# A nanobody against a GAF domain, mutation by mutation

Our starting design is a nanobody whose three binding loops, CDR1 to CDR3, sit against helices and an N-terminal loop of its target, a GAF domain-containing protein.

Target: MHDELPSGIQEMIDGLRLNTSSDFCGLACLNGTMLRWKYTSGASNERVKRMEMRPGQDLVGTALRTGRTARSDAQSTGEHTPGRCPLMLAERLVSAIAVPVFQEGSVPGAVLLVGSRLPCTFSPDMVRQTEQVALHLQPKVFG

Starting nanobody: QVQLQESGGGLVQPGGSLRLSCAASGTTVNPVIMGWYRQAPGKERELVASIFLGGKIKYAESVEGRFTISRDNVKNTLYLQMNSLKPEDTAMYYCRDSDTGSWGQGTQVTVSS

Backbone model:
Amino acid sequence: MHDELPSGIQEMIDGLRLNTSSDFCGLACLNGTMLRWKYTSGASNERVKRMEMRPGQDLVGTALRTGRTARSDAQSTGEHTPGRCPLMLAERLVSAIAVPVFQEGSVPGAVLLVGSRLPCTFSPDMVRQTEQVALHLQPKVFG
Amino acid sequence: QVQLQESGGGLVQPGGSLRLSCAASGTTVNPVIMGWYRQAPGKERELVASIFLGGKIKYAESVEGRFTISRDNVKNTLYLQMNSLKPEDTAMYYCRDSDTGSWGQGTQVTVSS
């Protein structure tokens, strides 16, 4: 018998997207040096889950390197703003935040991304909610 | 692990009220989402109401204005206050914890004269 309802991780991803009124939410996990998008909500193309890529100097890579929330939204313009990651380009996201999900020992092993297809500024409350969901994802992802 | 136990169901006349409870036991977790779902015979489980960790609440269109979800984090208990009950609300009601993906065994609500 297959579970007709989303898994616990998928449910949290869906809930975060809906409760932030965002167009996209996704969780990318590191396997070695490569990231894969394991869970998505609001994706326009299922092919994004088959994408494997190395973290770059883009939004997602910045979150992984710094261990801190990285953002690319309407207030984040200029040369030092992280560029859009390949997922954002594929899903036509123009604004996003990326929050690291830590393994034991405070090492990032995944990234939670919330994004919009319209220019927007993510409020402090939306950032905090995303960060709280990332904390709850930690034991489920790395176990 | 978390165990969920629903209670408060029963037989009630149209227009009546019931209050469902869902007690969580085992590992204490303040989950990202807690929700009530229902399943009528021959139908799929459907969301009735959910509460997100930031306090934002969602209701199914069919129950909005009649049902109220709330959570007591001290008692680790989720509630569903159901008012103005209709025969269409007859179903087995389940509580769900998003962090564990767990379901209880459910509590039957039957609305008939």

All the structures and binding outcomes here are computed, not measured. Numbering runs sequentially along each chain, without an antibody scheme, and mutations are always in the nanobody.

CDR1 reaches the target's Glu11, Met12, Val133 and His136, while CDR2 covers its Gly15, Leu16, Asn19 and Gln132. CDR3 adds polar bonds to the target's Pro6, Glu11, His136 and Lys140. Each variant is made from the running best, initially this design, and compared with it.

## Thr28 to Ser, Lys56 to Leu

Thr28 in CDR1 has no steady contact, and Lys56 in CDR2 rests against the target's Asn19. The modelled interaction stays about the same, so neither mutation is kept. Leu56 adds packing with the target's Leu18 and a backbone hydrogen bond to Asn19, and the nanobody's Ser98 gains one to Lys140. Extra contacts need not bring a predicted gain.

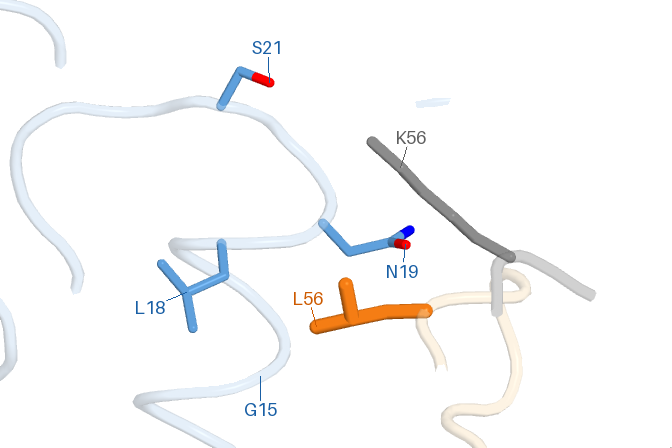
Lys56 to Leu near Gly15, Leu18, Asn19 and Ser21, with the old side chain gray, the new one orange and target residues blue. Throughout, dashed lines are the polar contacts of just the one model drawn; the description keeps to bonds found in a majority of the models.

## Gly54 to Thr, Gly55 to Ser

Neither CDR2 glycine touches the target steadily. Again the modelled interaction hardly changes, and we keep the start. The new side chains find no partners, and the nanobody's Val32 loses touch with the target's Val133.

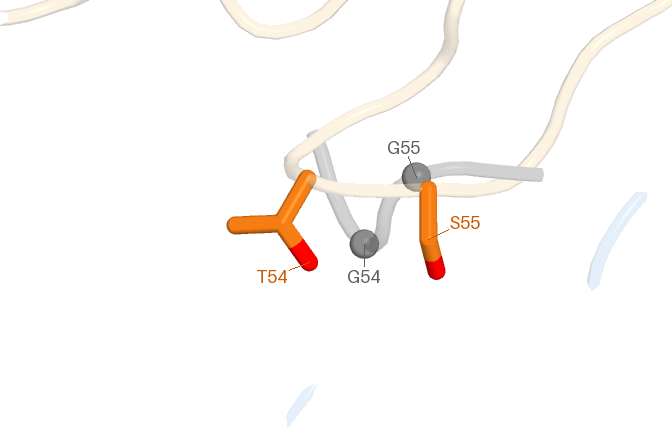
Gly54 to Thr and Gly55 to Ser, with no target residue close enough to draw.

## Val32 to Ile, Leu53 to Val, Asp99 to Met

Val32 nestles among the target's Met12, Val133 and His136, and Leu53 meets its Gln132. Asp99 touches Met12 and hydrogen-bonds to His136 and Lys140. The modelled interaction gets much weaker, with no reliable placement. Methionine cannot replace aspartate's side-chain hydrogen bonding, which may contribute.

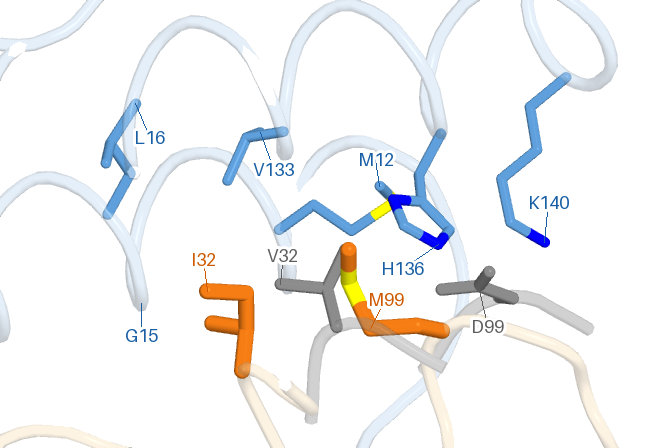
Asp99 to Met and Val32 to Ile near the target's Met12, Val133, His136 and Lys140.

## Ile33 to Tyr, Lys56 to Gln, Lys58 to Asp

Ile33 in CDR1 lies against the target's Glu11 and Lys56 against its Asn19, while Lys58 has no lasting partner. This variant's modelled interaction is far weaker, and its position is uncertain. CDR2 loses two positive charges and gains a negative one, but we cannot separate that from the bulkier ring.

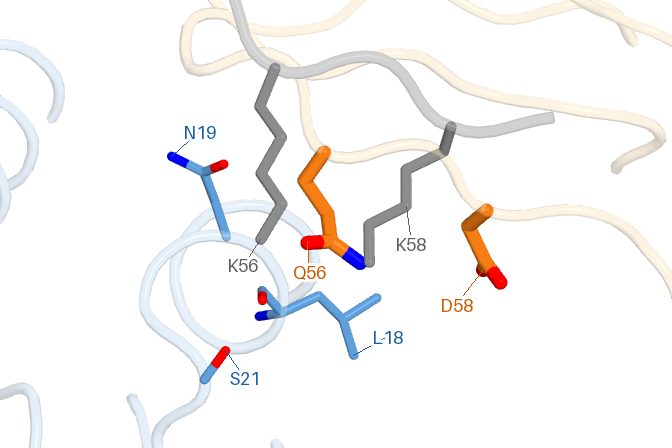
Lys56 to Gln and Lys58 to Asp, with the target's Leu18, Asn19 and Ser21.

## Gly54 to Thr, Lys56 to Leu

Gly54 is free of contacts, and Lys56 touches the target's Asn19. Together these mutations weaken the modelled interaction sharply, leaving no trustworthy pose. Each was tolerated in other company, and the contacts don't explain the difference.

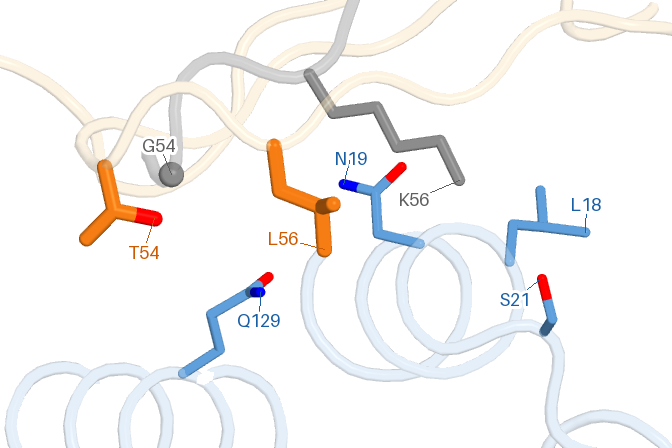
Lys56 to Leu and Gly54 to Thr near the target's Leu18, Asn19 and Gln129.

## Ile33 to Tyr, Gly54 to Thr

Of these two, only Ile33 contacts the target, at Glu11. The modelled interaction becomes much weaker, and the nanobody fails to settle. Tyrosine may be hard to accommodate in this setting, though threonine also restricts a flexible backbone.

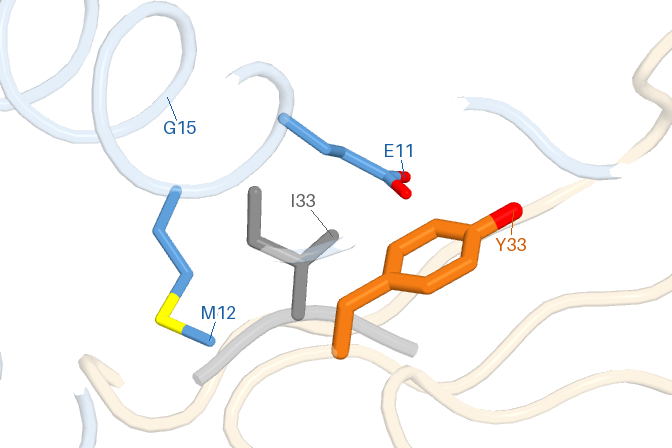
Ile33 to Tyr beside the target's Glu11, Met12 and Gly15.

## Ile33 to Leu, Ser98 to Arg

Ile33 and CDR3's Ser98 both lean on the target's Glu11. We get a far weaker modelled interaction and no dependable pose. Arginine could pair with glutamate, but it may be too large for the space serine occupies.

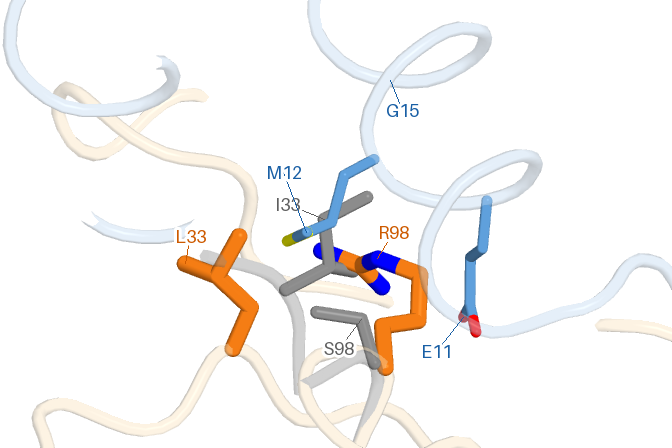
Ser98 to Arg and Ile33 to Leu, overlaid on the earlier pose near the target's Glu11 and Met12.

## Pro31 to Gln, Lys58 to Phe, Ser98 to Gln

Pro31 grazes the target's His136, Lys58 makes no regular contact, and Ser98 meets the target's Glu11. The modelled interaction weakens greatly, with the docking unresolved. Losing proline may loosen CDR1, and position 98 has again grown.

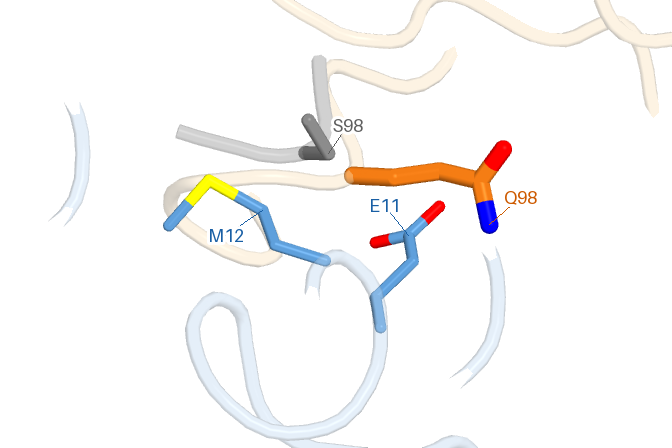
Ser98 to Gln, overlaid on the earlier pose beside the target's Glu11 and Met12.

## Asn30 to Ser, Phe52 to Met, Leu53 to Val

Asn30 hydrogen-bonds through the backbone to the target's His136. Phe52 covers the target's Gly15, Leu16 and Asn19, and Leu53 its Gln132. Here the modelled interaction is much weaker, without a clear pose. Glycine leaves an opening on a helix, which a flat ring probably fills better than methionine.

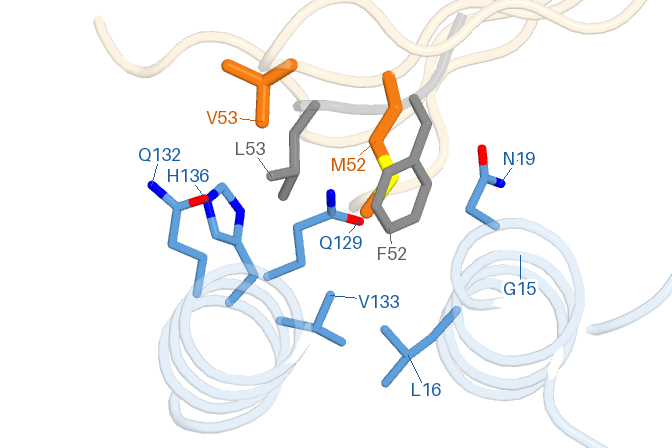
Phe52 to Met and Leu53 to Val, overlaid on the earlier pose near the target's Gly15, Asn19 and Gln132.

## Phe52 to Leu, Leu53 to Ala, Arg96 to Thr

Phe52 and Leu53 span the target's Gly15 and Gln132 patches. Arg96 in CDR3 forms a salt bridge with the target's Glu11 and bonds to its Pro6 backbone. The modelled interaction gets far weaker, and no placement is convincing. All three side chains shrink, plausibly sacrificing both packing and charge pairing.

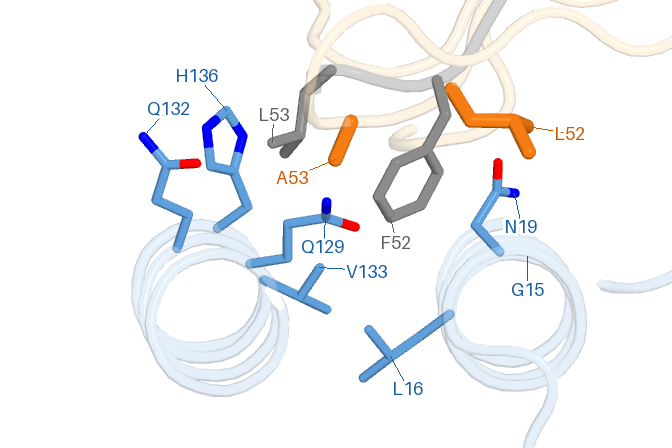
Phe52 to Leu and Leu53 to Ala, overlaid on the earlier pose near the target's Gly15, Leu16 and Gln132.

## Val32 to Pro, Ser98 to Lys, Asp99 to Asn

Val32 and Asp99 share the target's Met12 and His136, and Ser98 touches its Glu11. A much weaker modelled interaction follows, with no settled pose. Proline may distort CDR1, while CDR3 becomes more positive near the target's Lys140.

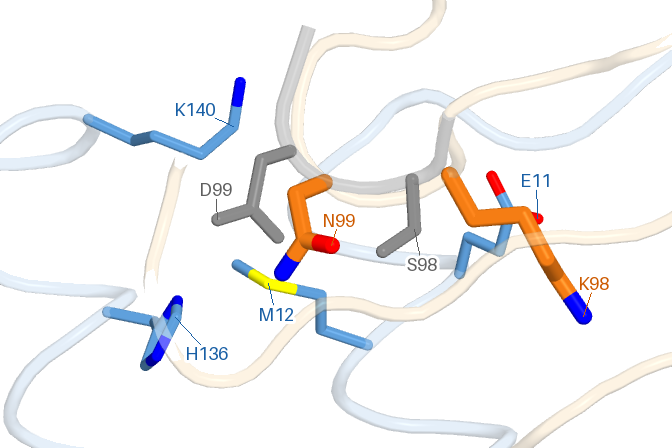
Asp99 to Asn and Ser98 to Lys, overlaid on the earlier pose near the target's Glu11, His136 and Lys140.

## Val32 to Leu, Phe52 to Asp

These residues cover the target's hydrophobic Met12, Val133 and Leu16. The modelled interaction weakens drastically, and the pose is unreliable. Burying aspartate's charge against that surface is probably costly, though leucine could also crowd it.

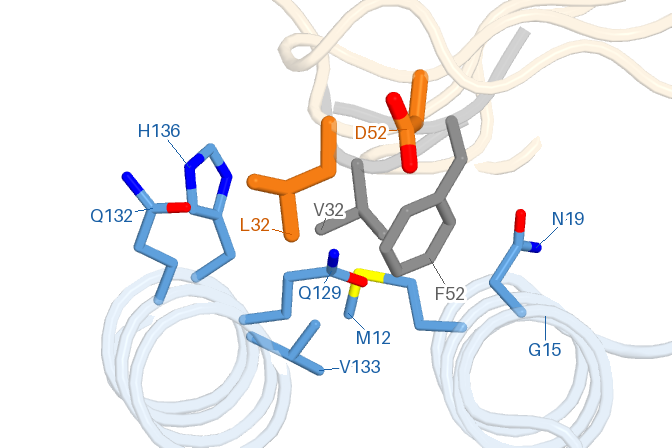
Val32 to Leu and Phe52 to Asp, overlaid on the earlier pose near the target's Met12, Gly15 and Val133.

## Asn30 to Tyr, Arg96 to Asn

Asn30 bonds to the target's His136, and Arg96 to its Pro6 and Glu11. The pair makes the modelled interaction much weaker, leaving the position in doubt. Asparagine is short and neutral, so losing the salt bridge is one candidate cause.

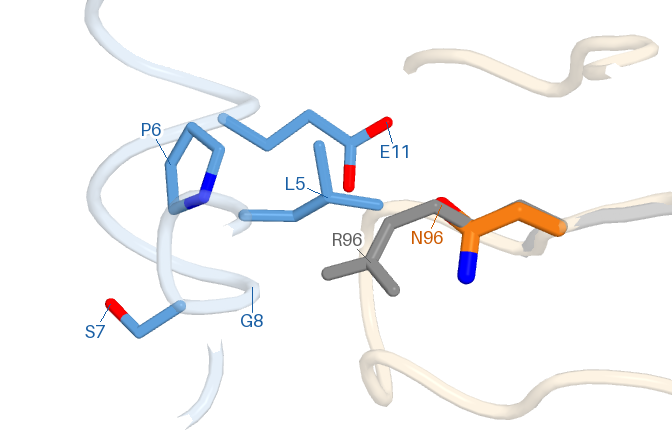
Arg96 to Asn, overlaid on the earlier pose near the target's Leu5, Pro6 and Glu11.

## Phe52 to Val, Leu53 to Phe, Ser98 to Asp

Phe52 lies over the target's Gly15, Leu53 by its Gln132 and Ser98 by its Glu11. The modelled interaction is far weaker, with no credible docking. A ring at 53 may not substitute for one at 52, and aspartate could repel Glu11.

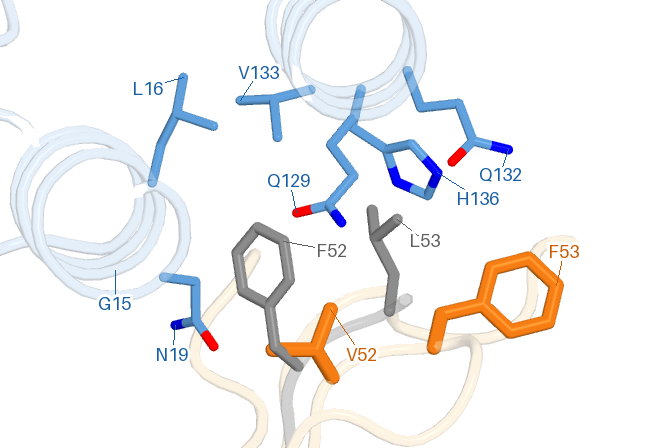
Phe52 to Val and Leu53 to Phe, overlaid on the earlier pose near the target's Gly15, Asn19 and Gln132.

## Ile33 to Phe, Phe52 to Met, Ser98 to Ile

Ile33 and Ser98 flank the target's Glu11, and Phe52 covers its Gly15, Leu16 and Asn19. Once more the modelled interaction gets much weaker and the placement uncertain. Every variant replacing Phe52 has fared badly, although none changes it alone.

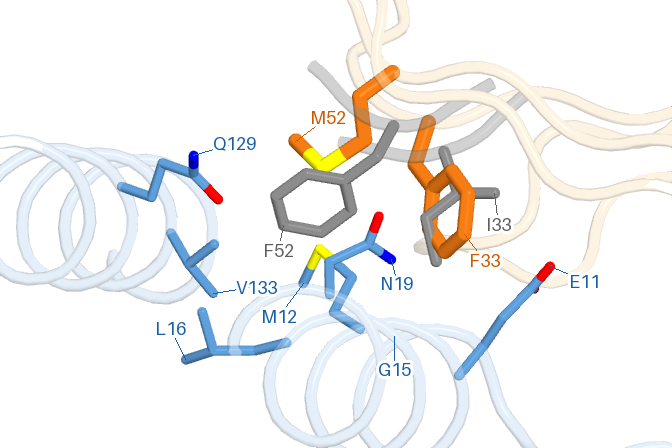
Phe52 to Met and Ile33 to Phe, overlaid on the earlier pose near the target's Glu11, Met12 and Gly15.

## Ile33 to Tyr, Lys56 to Leu, Gly101 to Lys

Ile33 touches the target's Glu11, Lys56 touches its Asn19, and Gly101 in CDR3 has no steady partner. The modelled interaction gets stronger, and all three mutations enter the running best.

The pose shifts. Tyr33 packs against the target's Pro6 and Met12, and Leu56 against its Gly15, Leu18 and Asn19, with a backbone hydrogen bond to Asn19. Lys101 makes no steady contact. In the framework, Tyr37 bonds to the target's Leu5 backbone, and Leu47 meets its Asp3 and Leu5.

The nanobody gives up Arg96's salt bridge, Asp99's backbone bond to Lys140 and Trp103's contact with Leu5. Broader hydrophobic packing may outweigh these losses. Since Tyr33 appeared in two failures, the combination seems to matter.

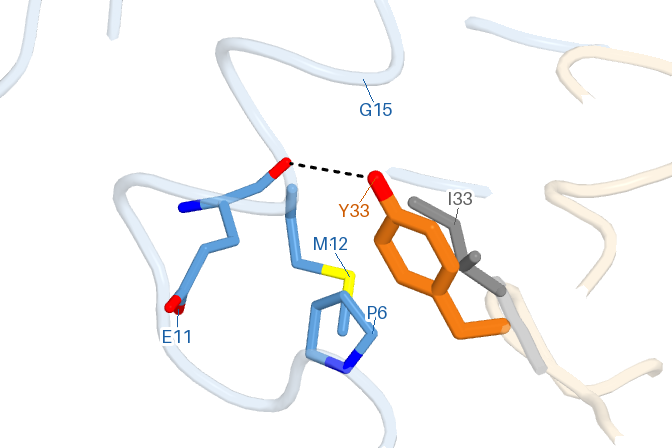
Ile33 to Tyr among the target's Pro6, Glu11, Met12 and Gly15.

## Gly54 to Thr, Gly55 to Ser

In this running best, Gly54 still has no steady contact, while Gly55 brushes the target's Asn19. The modelled interaction strengthens, and both mutations are carried forward. Ser55 hydrogen-bonds to Asn19, Thr54 skims the target's Gln129, and the nanobody's Pro31 gains a backbone bond to Gln132. This pair made little difference earlier, so the shifted pose probably brings partners within reach.

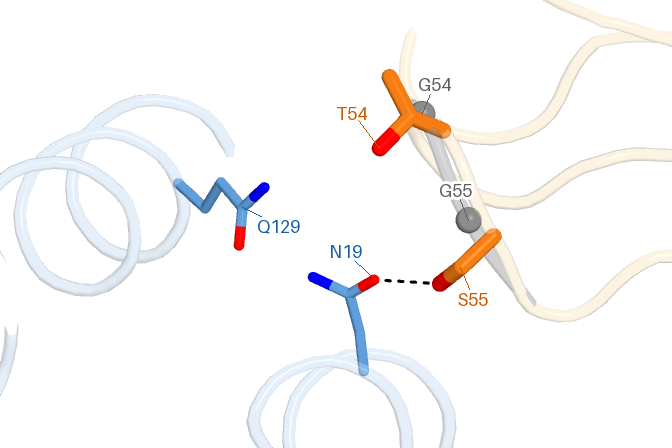
Gly55 to Ser and Gly54 to Thr beside the target's Asn19 and Gln129.

## Tyr33 to Lys, Ser55 to Val, Ser98 to Glu

Tyr33 covers the target's Pro6 and Met12, and Ser55 bonds to its Asn19. Ser98 now bonds to the target's Pro6 backbone and touches Ser7. The modelled interaction gets much weaker, and the running best stands. In a different pose, Lys33 meets the target's His136, Glu98 barely reaches it, and Val55 rests on Gly15. Losing the ring and both serine hydroxyls likely undoes the previous fit.

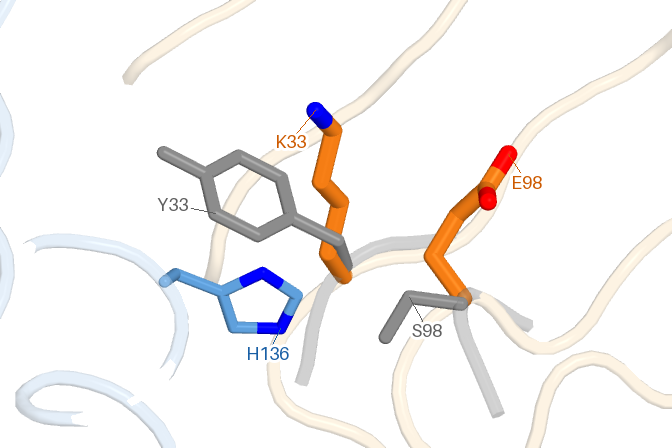
Tyr33 to Lys and Ser98 to Glu near the target's His136, with the old nanobody overlaid on the new pose.

## What this target wants

The overall best carries Tyr33, Thr54, Ser55, Leu56 and Lys101. Its modelled interaction is far stronger than the start's, though the predicted interface is only moderately confident.

Final nanobody: QVQLQESGGGLVQPGGSLRLSCAASGTTVNPVYMGWYRQAPGKERELVASIFLTSLIKYAESVEGRFTISRDNVKNTLYLQMNSLKPEDTAMYYCRDSDTKSWGQGTQVTVSS

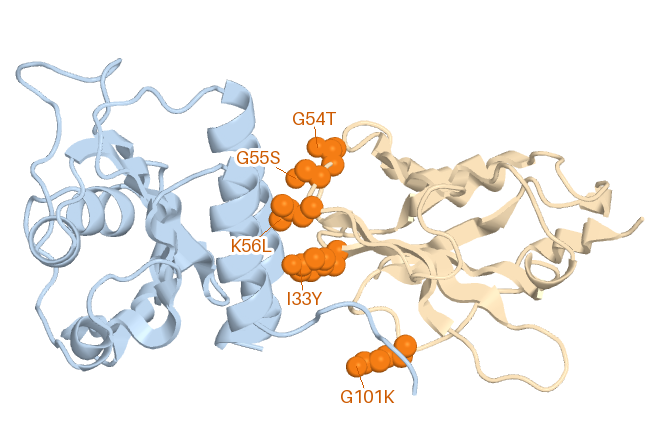
The final complex, with the target pale blue, the nanobody pale orange and the mutated side chains as orange spheres.

The predictions favor a hydrophobic center: compact Val32 against the target's Met12, Val133 and His136, aromatic Tyr33 over Pro6 and Met12, and Phe52 across Met12, Gly15, Leu16 and Asn19. The nanobody's Leu53 and Leu56 extend this cover toward the target's Gln132 and Leu18, while framework Tyr37 and Leu47 hold the target's N-terminal loop.

Around that center they favor short polar side chains: Ser55 for the target's Asn19, Asn73 for its Gln132, Ser98 for its Pro6 backbone, and Asp99 for its His136 and, through a salt bridge, Lys140. Positions 30 and 31 add backbone bonds.

They disfavor replacing Phe52, enlarging Ser98, or putting charge into the hydrophobic center, although each warning comes from combined mutations. Above all, the predictions favor judging mutations in context, because the final design contains two pairs that fared badly on the starting nanobody.